The target was FlgA from Acetobacteraceae, a protein that helps assemble the P-ring of the flagellar basal body. Its site was a surface of strands and adjoining loops, where hydrophobic side chains lay among charged ones.

Target sequence: MIRRLFLAGAGLAGFAVAAAAQEAAGPSAPSTFIEVIPTEGRAPVELAAAQVVRVARVENYTVIDTTAWVQQRTIEPVDSVARRLITAGQRLVPLTDLSGARIYLAADRVVLVRDAQERYATGARTAIVMVGLRLTTDIAVRESVGEVMAALRRAGASNGG

Starting binder, a helical miniprotein of 66 residues: DPFLDRLFASPRFQRLSEDAKDDVREAAQDYKPHIFLSAASGASPRQLREIARQLQGELRELVRNN

Predicted structure:
Amino acid sequence: MIRRLFLAGAGLAGFAVAAAAQEAAGPSAPSTFIEVIPTEGRAPVELAAAQVVRVARVENYTVIDTTAWVQQRTIEPVDSVARRLITAGQRLVPLTDLSGARIYLAADRVVLVRDAQERYATGARTAIVMVGLRLTTDIAVRESVGEVMAALRRAGASNGG
Amino acid sequence: DPFLDRLFASPRFQRLSEDAKDDVREAAQDYKPHIFLSAASGASPRQLREIARQLQGELRELVRNN
């Protein structure tokens, strides 16, 4: 995906970050960037915490899905990335995918939570519709609808929770 | 991956500049994670094949347009 290289802003200078924040005048400005160490020995990148959609494990690395349809791969563990995003102000919902792996979804990008249908009958209890994922909007998880809704409430109450 | 092996061996790919080859290789690195995460998220075998066809088409277009 050639667009990922151009959209990810390879070569962003620190001065451009301030300008980008000013250009987001309509919606809330991005509050914080986090530094992420890519796979394959690449230089660290800065990622806008507010633009993250999903953090998930793929084998021995972590994949960060963003609203720009760019996936950032990192050697950092999924839980470490999630903690950094939460510290940066992102509201993440920890859930379990059908492989049994921990995933984190951006609470603000959850659109619909419903009982799982005939998708991977083993272990799937809830399907979650997200905005910001290019190739699929449905994510099946092992948690029940009630458990997903409780997790969403906890993520929304992070200041008190 | 048999598709990626064929893509990288194809005459169109081999005629690309080294910079264009690197761009295609970078785009191809997202192929496996998209398939893996779609499966882990509940995509059916049919849906996975459709996603794979879409990703393959995009990689072929990238080669063609460079």
């Amino acid at each position: 995906m050639i667009r990922r290289l151009f959209l990810a802003g390879a070569g962003l200078a620190g001065f451009a970050v301030a300008a980008a924040a000013q250009e987001a005048a309509g919606p809330s400005a991005p509050s914080t960037f986090i530094e992420v160490i890519p796979t394959e020995g690449r230089a660290p990148v800065e990622l806008a915490a507010a633009q993250v959609v999903r953090v998930a494990r793929v084998e021995n690395y972590t994949v960060i899905d963003t609203t720009a349809w760019v996936q950032q791969r990192t050697i950092e563990p999924v839980d470490s990335v999630a903690r950094r995003l939460i510290t940066a102000g992102q509201r993440l919902v920890p859930l379990t995918d059908l492989s049994g792996a921990r995933i984190y979804l951006a609470a603000d990008r959850v659109v619909l939570v419903r009982d799982a249908q005939e998708r991977y009958a083993t272990g799937a209890r809830t399907a979650i519709v997200m905005v910001g994922l290019r190739l699929t909007t449905d994510i099946a998880v092992r948690e029940s609808v009630g458990e997903v809704m409780a997790a969403l409430r906890r993520a929304g109450a992070s200041n008190g929770g | 991956d048999p598709f990626l092996d064929r893509l990288f061996a194809s005459p169109r790919f081999q005629r690309l500049s080294e910079d264009a080859k690197d761009d295609v290789r970078e785009a191809a690195q997202d192929y496996k994670p998209h398939i893996f995460l779609s499966a882990a998220s509940g995509a059916s075998p049919r849906q996975l094949r459709e996603i794979a066809r879409q990703l393959q088409g995009e990689l072929r277009e990238l080669v063609r347009n460079n």

All structures and effects described here were computed rather than measured.

In the starting model, the binder's third helix lay across the strands. Its E26 and D30 paired with target R42 and R73, while P33, F36 and L37 covered a patch around target V58, Y61 and V63. Binder A40 and S41 made backbone hydrogen bonds to target L98 and A140, and the fourth helix met the target loop carrying R134 and L135. Each design was made from the best one so far, called the template.

The first design carried L37Y/I51V. Binder L37 had rested against target R54, V58 and V63, while I51 only grazed target L135. It would seem that the pair left predicted affinity far lower. No reliable binding pose emerged. A tyrosine may have been too large for the space that leucine filled, although the smaller side chain at 51 could have contributed.

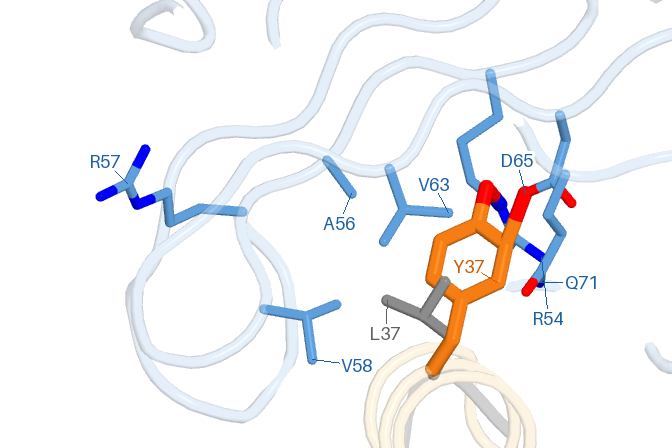
L37Y beside target R54, V58 and V63, with the old side chain in gray, the new one in orange and target residues in blue. Here and below, any dashes link polar atoms that lie close in one sampled model; the discussion ignores those that don't recur across predictions.

E26D/L48K shortened the glutamate that paired with target R42 and replaced a fourth-helix leucine that had no lasting target contact. With these mutations, predicted binding weakened. D26 kept the salt bridge and K48 stayed clear of the target, but binder Q29 lost its hydrogen bond to target E40. The cost could not be assigned to either mutation alone.

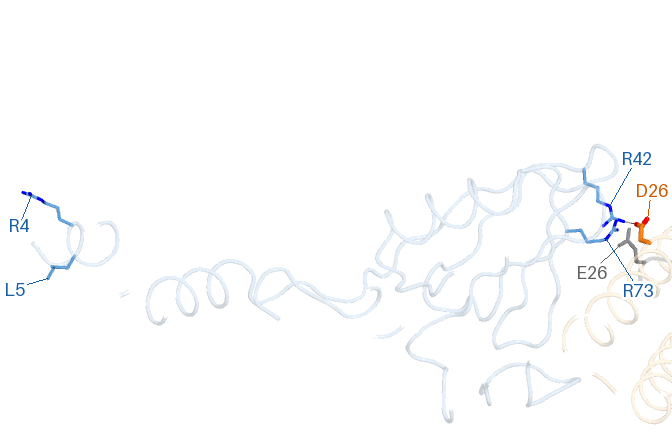
E26D with target R42 and R73.

E26R reversed the charge on that same partner of target R42. Under this mutation, modelled binding was worse, and the binder could not be placed with confidence. Repulsion was a plausible cause, since the new arginine would have faced target R42 and R73.

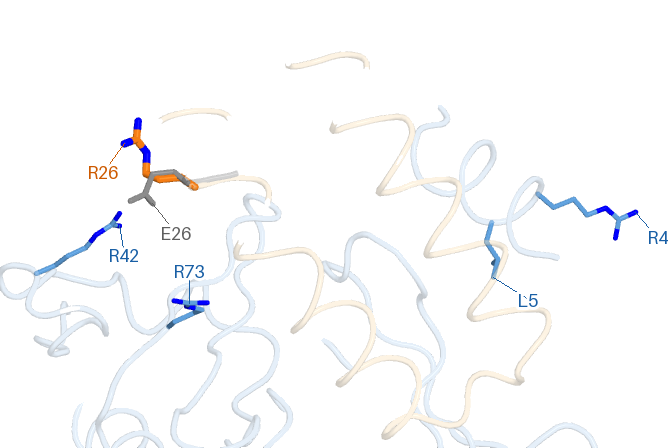
E26R with target R42 and R73.

In D30Y/A43I, tyrosine replaced the aspartate bridged to target R73, and isoleucine replaced a loop alanine with no regular partner on the target. Predicted affinity appeared to fall steeply. The model gave no dependable arrangement of the complex. Loss of the salt bridge offered one explanation, and added bulk in the binder's loop another.

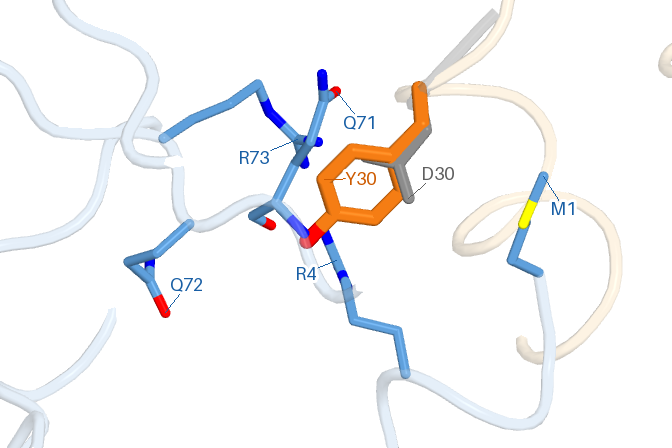
D30Y laid onto the earlier design's pose, near target Q71, Q72 and R73.

P33A/F36Y altered third-helix residues that lay against target Y61 and V58, respectively. With this pair, predicted binding improved, and the design became the template. The binder shifted: A33 lightly brushed target V58, Y61, V63 and Q71, Y36 stayed on V58, and binder Q29 gave up its hydrogen bonds to target E40 and R73. Alanine generally suits a helix better than proline, which lacks a backbone NH, so a more regular helix may have helped. The tyrosine's share was not separated out.

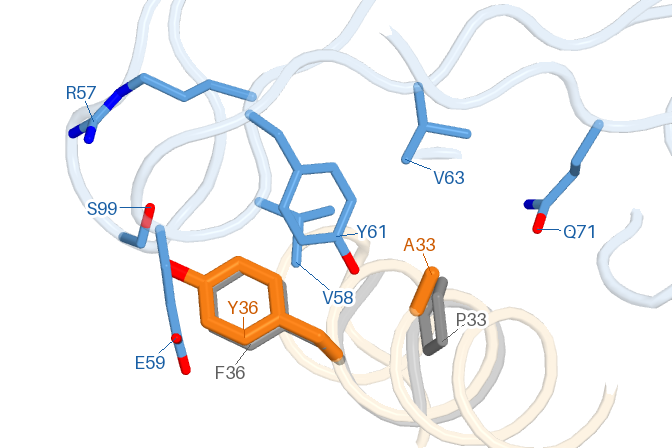
P33A/F36Y among target V58, E59, Y61, V63 and Q71.

A33M/E58W enlarged the lightly engaged alanine and removed the fourth-helix glutamate that paired with target R134. Under these mutations, computed binding was far worse. With no trustworthy pose to inspect, crowding at position 33 and loss of the charge pair at 58 both remained possible causes.

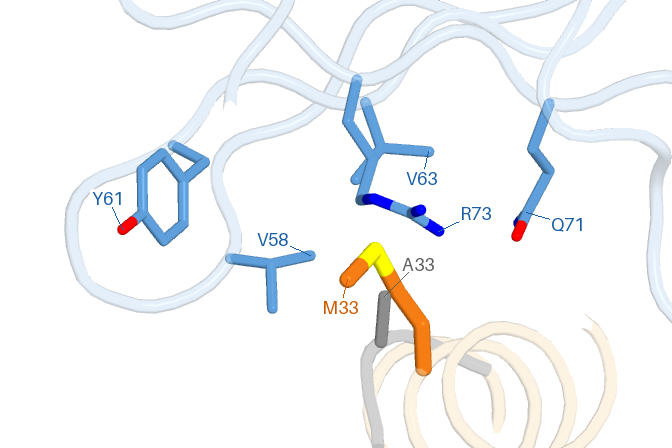
A33M facing target V58, Y61, V63 and Q71.

E58F changed only the glutamate bridged to target R134. It would seem that this left predicted affinity much lower. The phenylalanine found no stable contact with the target. This suggested that the acid mattered in its own right, and that its removal could have explained much of the preceding result.

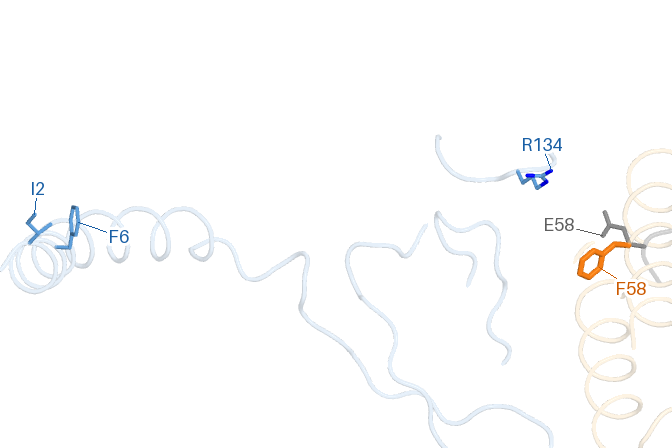
E58F with target R134, I2 and F6.

E26D/S38G came next. In the template, binder E26 bridged target R42 and R73 but also lay near the like charge of target E40, while binder S38 had no consistent contact. With both mutations, modelled binding improved, and both were carried forward. D26 paired with target R73, G38 remained out of contact, and binder Y36 gained packing against target E59. The shorter acid may have eased repulsion from E40. However, E26D had also appeared in a poorer design, so the glycine or the shifted pose could have been decisive.

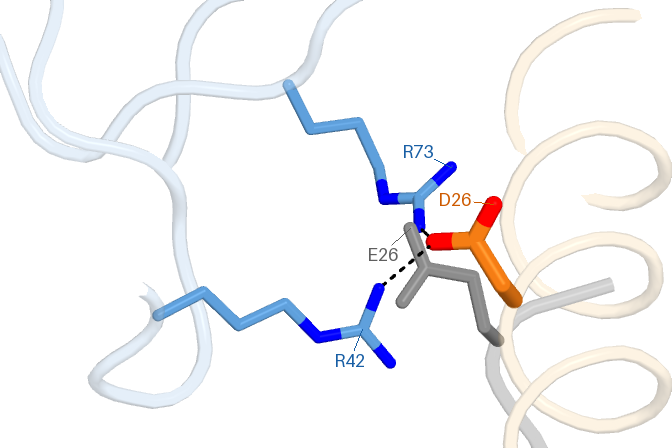
E26D beside target R42 and R73.

D26W/D30Q replaced both aspartates that paired with target R73. Under this combination, predicted binding was much worse, and no convincing pose was found. Stripping the acids from this face of the helix probably left the arginine poorly matched, though the bulk of tryptophan may also have interfered.

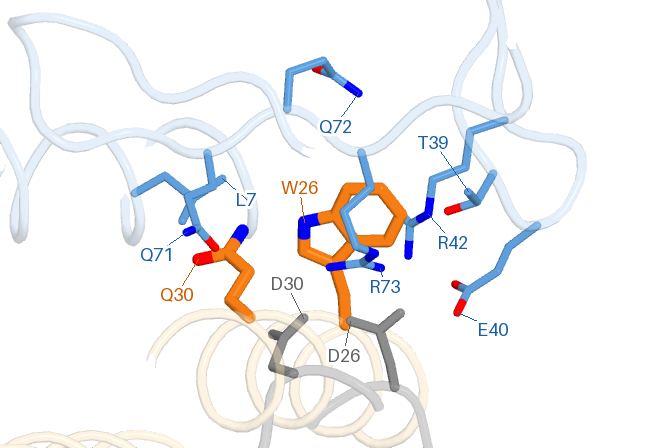
D26W/D30Q near target E40, R42, Q71 and R73.

A33W/Y36F put a large ring where alanine had skimmed the strands around target Y61 and V63, and took the hydroxyl from the tyrosine lying on target V58 and E59. Computed affinity appeared to drop sharply, and the binder's placement became uncertain. Because phenylalanine had been accommodated at 36 in the starting design, crowding by tryptophan seemed the likelier cause.

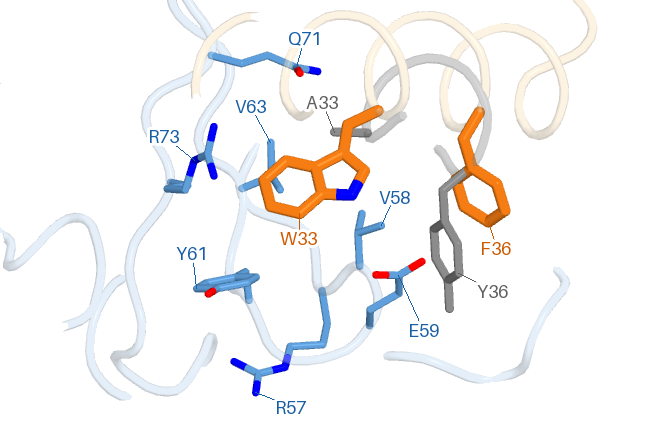
A33W/Y36F with target V58, E59, Y61 and V63.

D26W/E58D changed the binder's salt-bridge partners for target R73 and R134, respectively. With these mutations, predicted binding weakened. W26 lay against target E40, R42 and R73, with a backbone hydrogen bond to R73, and binder D22 gained one to target R42. D58 still paired with target R134. The new packing may have been a poor substitute for a small polar residue at 26, or the shorter acid at 58 may have made a less favorable bridge.

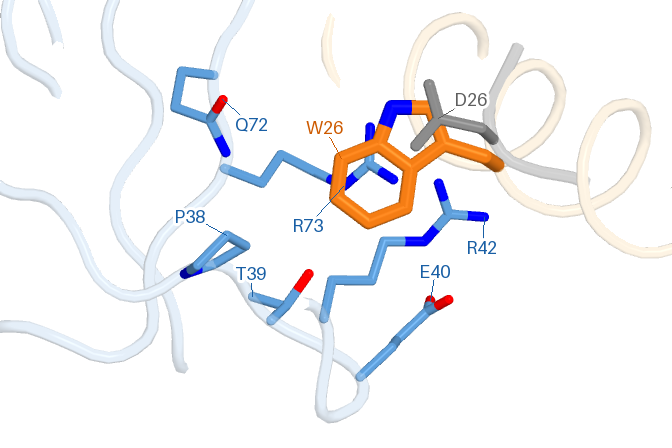
D26W alongside target E40, R42 and R73.

L16M altered a binder loop residue that had no persistent contact with the target. Under this mutation, modelled binding was essentially unaffected, and the template was retained. Methionine likewise stayed off the interface, although binder D26 now lay near the like charge of target E40. A conservative exchange away from the site presumably gave the target little to distinguish.

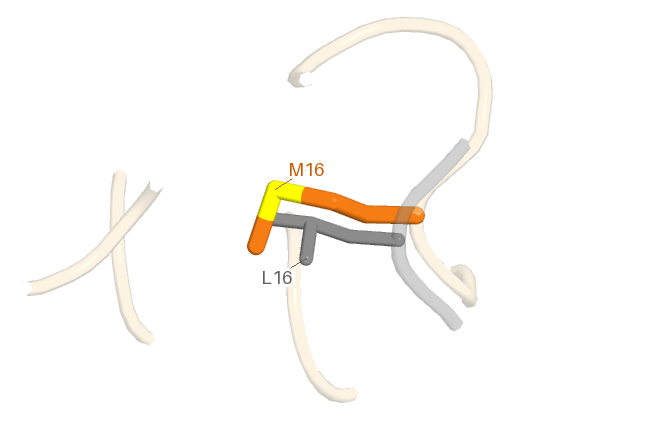
L16M, with no target residue close enough to be drawn.

A33I/I51F enlarged both the alanine that brushed the target's strands and the isoleucine that now rested on target L135. It would seem that the pair left predicted affinity about where it was, and it was not adopted. I33 packed against target Y61, V63, Q71 and R73, and F51 against target R134 and L135. Binder Q29, H34 and L37 gained contacts with target Y61, R134 and A56, respectively, but H34 left target L135 and Y36 left target E59. Gains and losses may have cancelled, and position 33 evidently had room for moderate bulk in this setting.

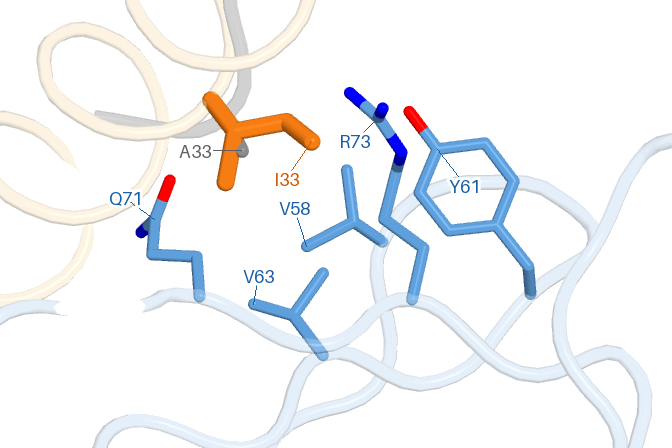
A33I among target Y61, V63, Q71 and R73.

Q47R replaced a fourth-helix glutamine that had made no sustained contact with the target. With this mutation, predicted binding improved, and the design became the template. R47 donated a hydrogen bond to the backbone of target L135. Arginine's greater reach probably let it engage a carbonyl that glutamine could not, securing a loop already held by binder I51, L55 and E58.

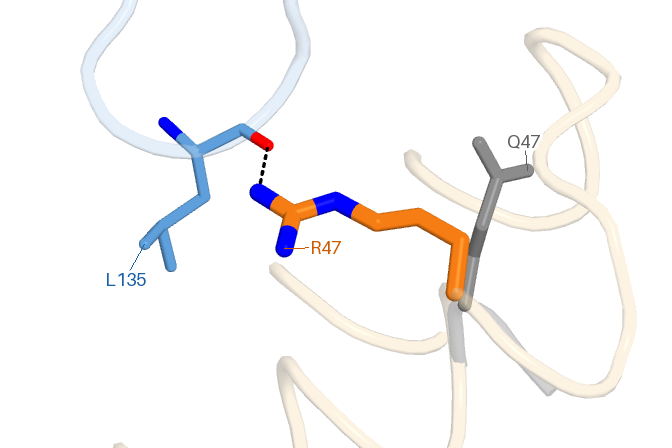
Q47R beside target L135.

D26E/R47E lengthened the aspartate, which now bridged target R42 and R73, and put an acid in place of the arginine bonded to target L135. Under these mutations, computed binding was worse. E26 kept both salt bridges and touched target L7, whereas E47 lost hold of the target. Glutamate cannot ordinarily donate a hydrogen bond to a carbonyl, which made position 47 the likelier source of the decline.

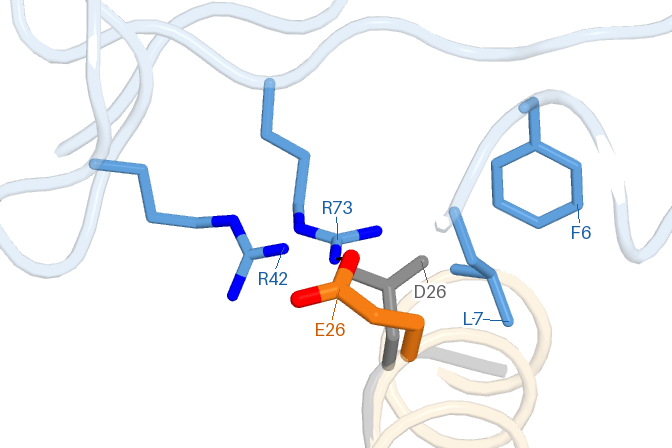
D26E with target L7, R42 and R73.

S41L changed a serine at the end of the third helix that hydrogen-bonded to target R54, touched target I139 and joined backbones with target A140. Predicted affinity appeared to fall. Leucine kept the backbone bond and packed against target R54, D97 and I139, but the hydrogen bond to R54 was gone. Binder L37 also lost contact with R54, and binder R47 and I51 with target L135. The larger side chain may have pushed the binder out of its close fit.

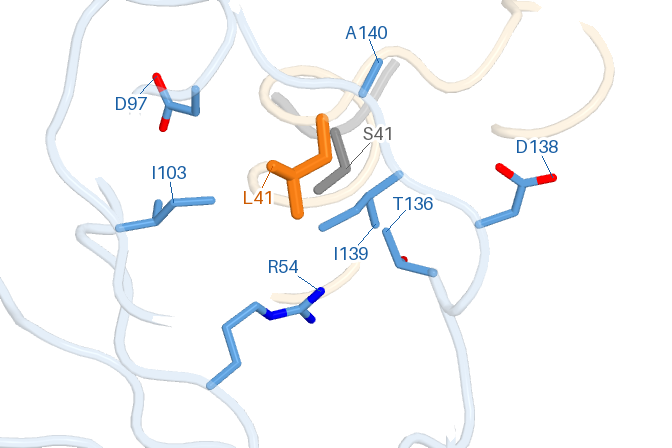
S41L among target R54, D97, I139 and A140.

G42N added a side chain to the adjacent loop glycine, which had only glancing contact with target L98, Y120 and A140. With this mutation, modelled binding weakened greatly. N42 lay against target L98, Y120 and A121 and hydrogen-bonded to the A121 backbone, while binder A40 lost its packing on target D97. These contacts hardly explained so large a decline. The turn may have depended on glycine's small size or backbone freedom.

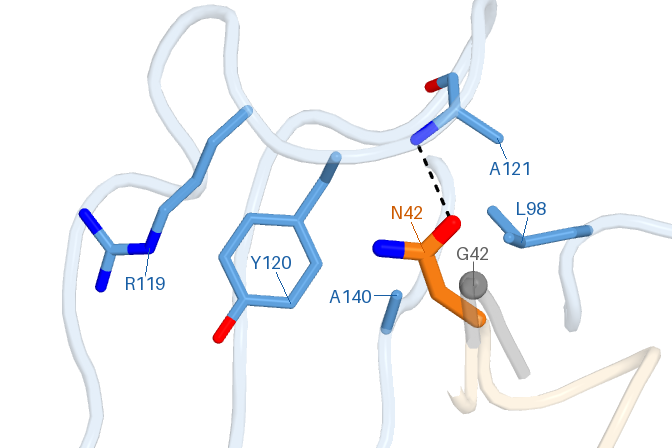
G42N near target L98, Y120, A121 and A140.

H34R/S41G replaced the histidine lying on target Q71 and L135 and removed the serine side chain that engaged target R54 and I139. Under this pair, predicted binding was little affected, and the template stood. R34 bonded to the backbone of target W69 and packed against target Q71 and R134, close to the latter's positive charge. G41 kept only its backbone bond to target A140, and binder L37 gained contact with target A56. Either the serine hydroxyl was dispensable or the new contacts offset its loss.

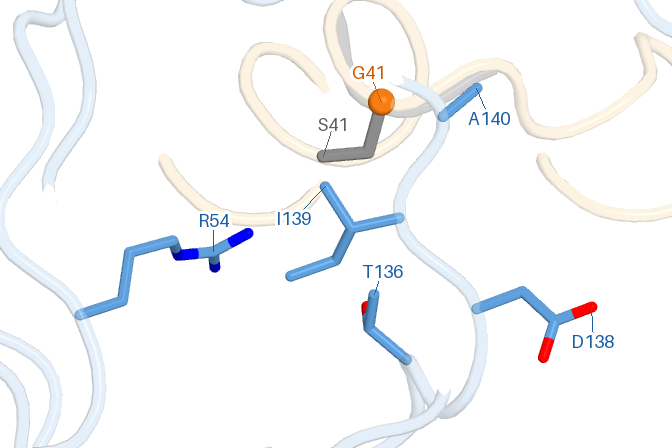
S41G with target R54, I139 and A140.

D26N neutralized the aspartate paired with target R42 and R73 while preserving its shape. It would seem that this left predicted affinity roughly unchanged, and the aspartate was kept. N26 hydrogen-bonded to target R73 in place of the salt bridges. A compact polar group apparently sufficed here, at least while binder D30 supplied a nearby negative charge.

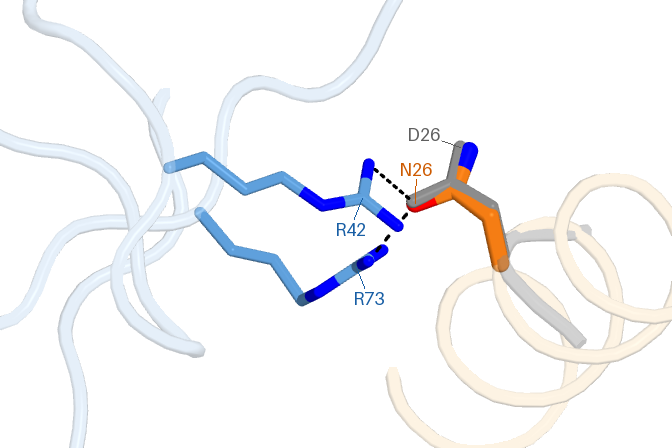
D26N beside target R42 and R73.

The best design overall was the template carrying E26D/P33A/F36Y/S38G/Q47R. It was predicted to bind far better than the starting design, and its interface was modelled with confidence.

Final sequence: DPFLDRLFASPRFQRLSEDAKDDVRDAAQDYKAHIYLGAASGASPRRLREIARQLQGELRELVRNN

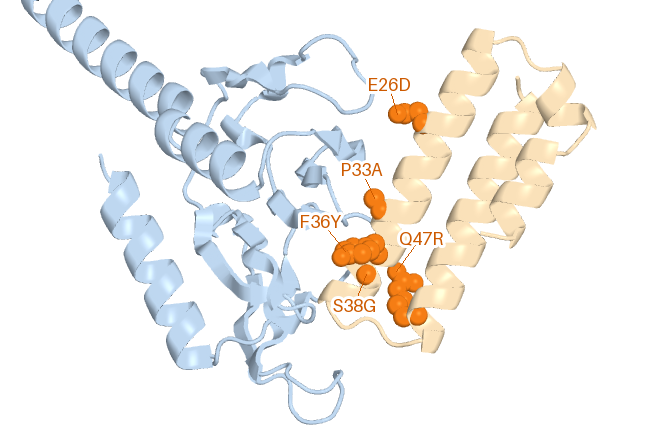
The final complex, with the target in pale blue, the binder in pale orange and the side chains that differ from the start as orange spheres.

Taken together, the predictions favored a binder with a closely fitted hydrophobic center and acids facing the target's flanking arginines. On the third helix, this meant leucine at 37 against target R54, V58 and V63, and tyrosine at 36 over target V58 and E59, together with alanine at 33, where isoleucine was also tolerated alongside I51F. Facing target R42 and R73, they favored aspartate or asparagine at binder position 26, with D30 retained. Small residues at binder positions 40 to 42 suited the close backbone approach to target L98 and A140, with glycine strongly preferred to asparagine at 42. On the fourth helix, the favored arrangement was glutamate at 58 for target R134, hydrophobic side chains at 51 and 55 against target L135, and arginine at 47 to reach that residue's backbone.

The single mutations that the predictions disfavored were arginine at binder position 26, leucine at 41, asparagine at 42 and phenylalanine at 58. Large aromatic residues at 26, 30, 33 and 37 also appeared only in poorer designs, though always beside a second mutation. Extra packing alone was no guarantee of better predicted binding, particularly where it displaced contacts the binder already had.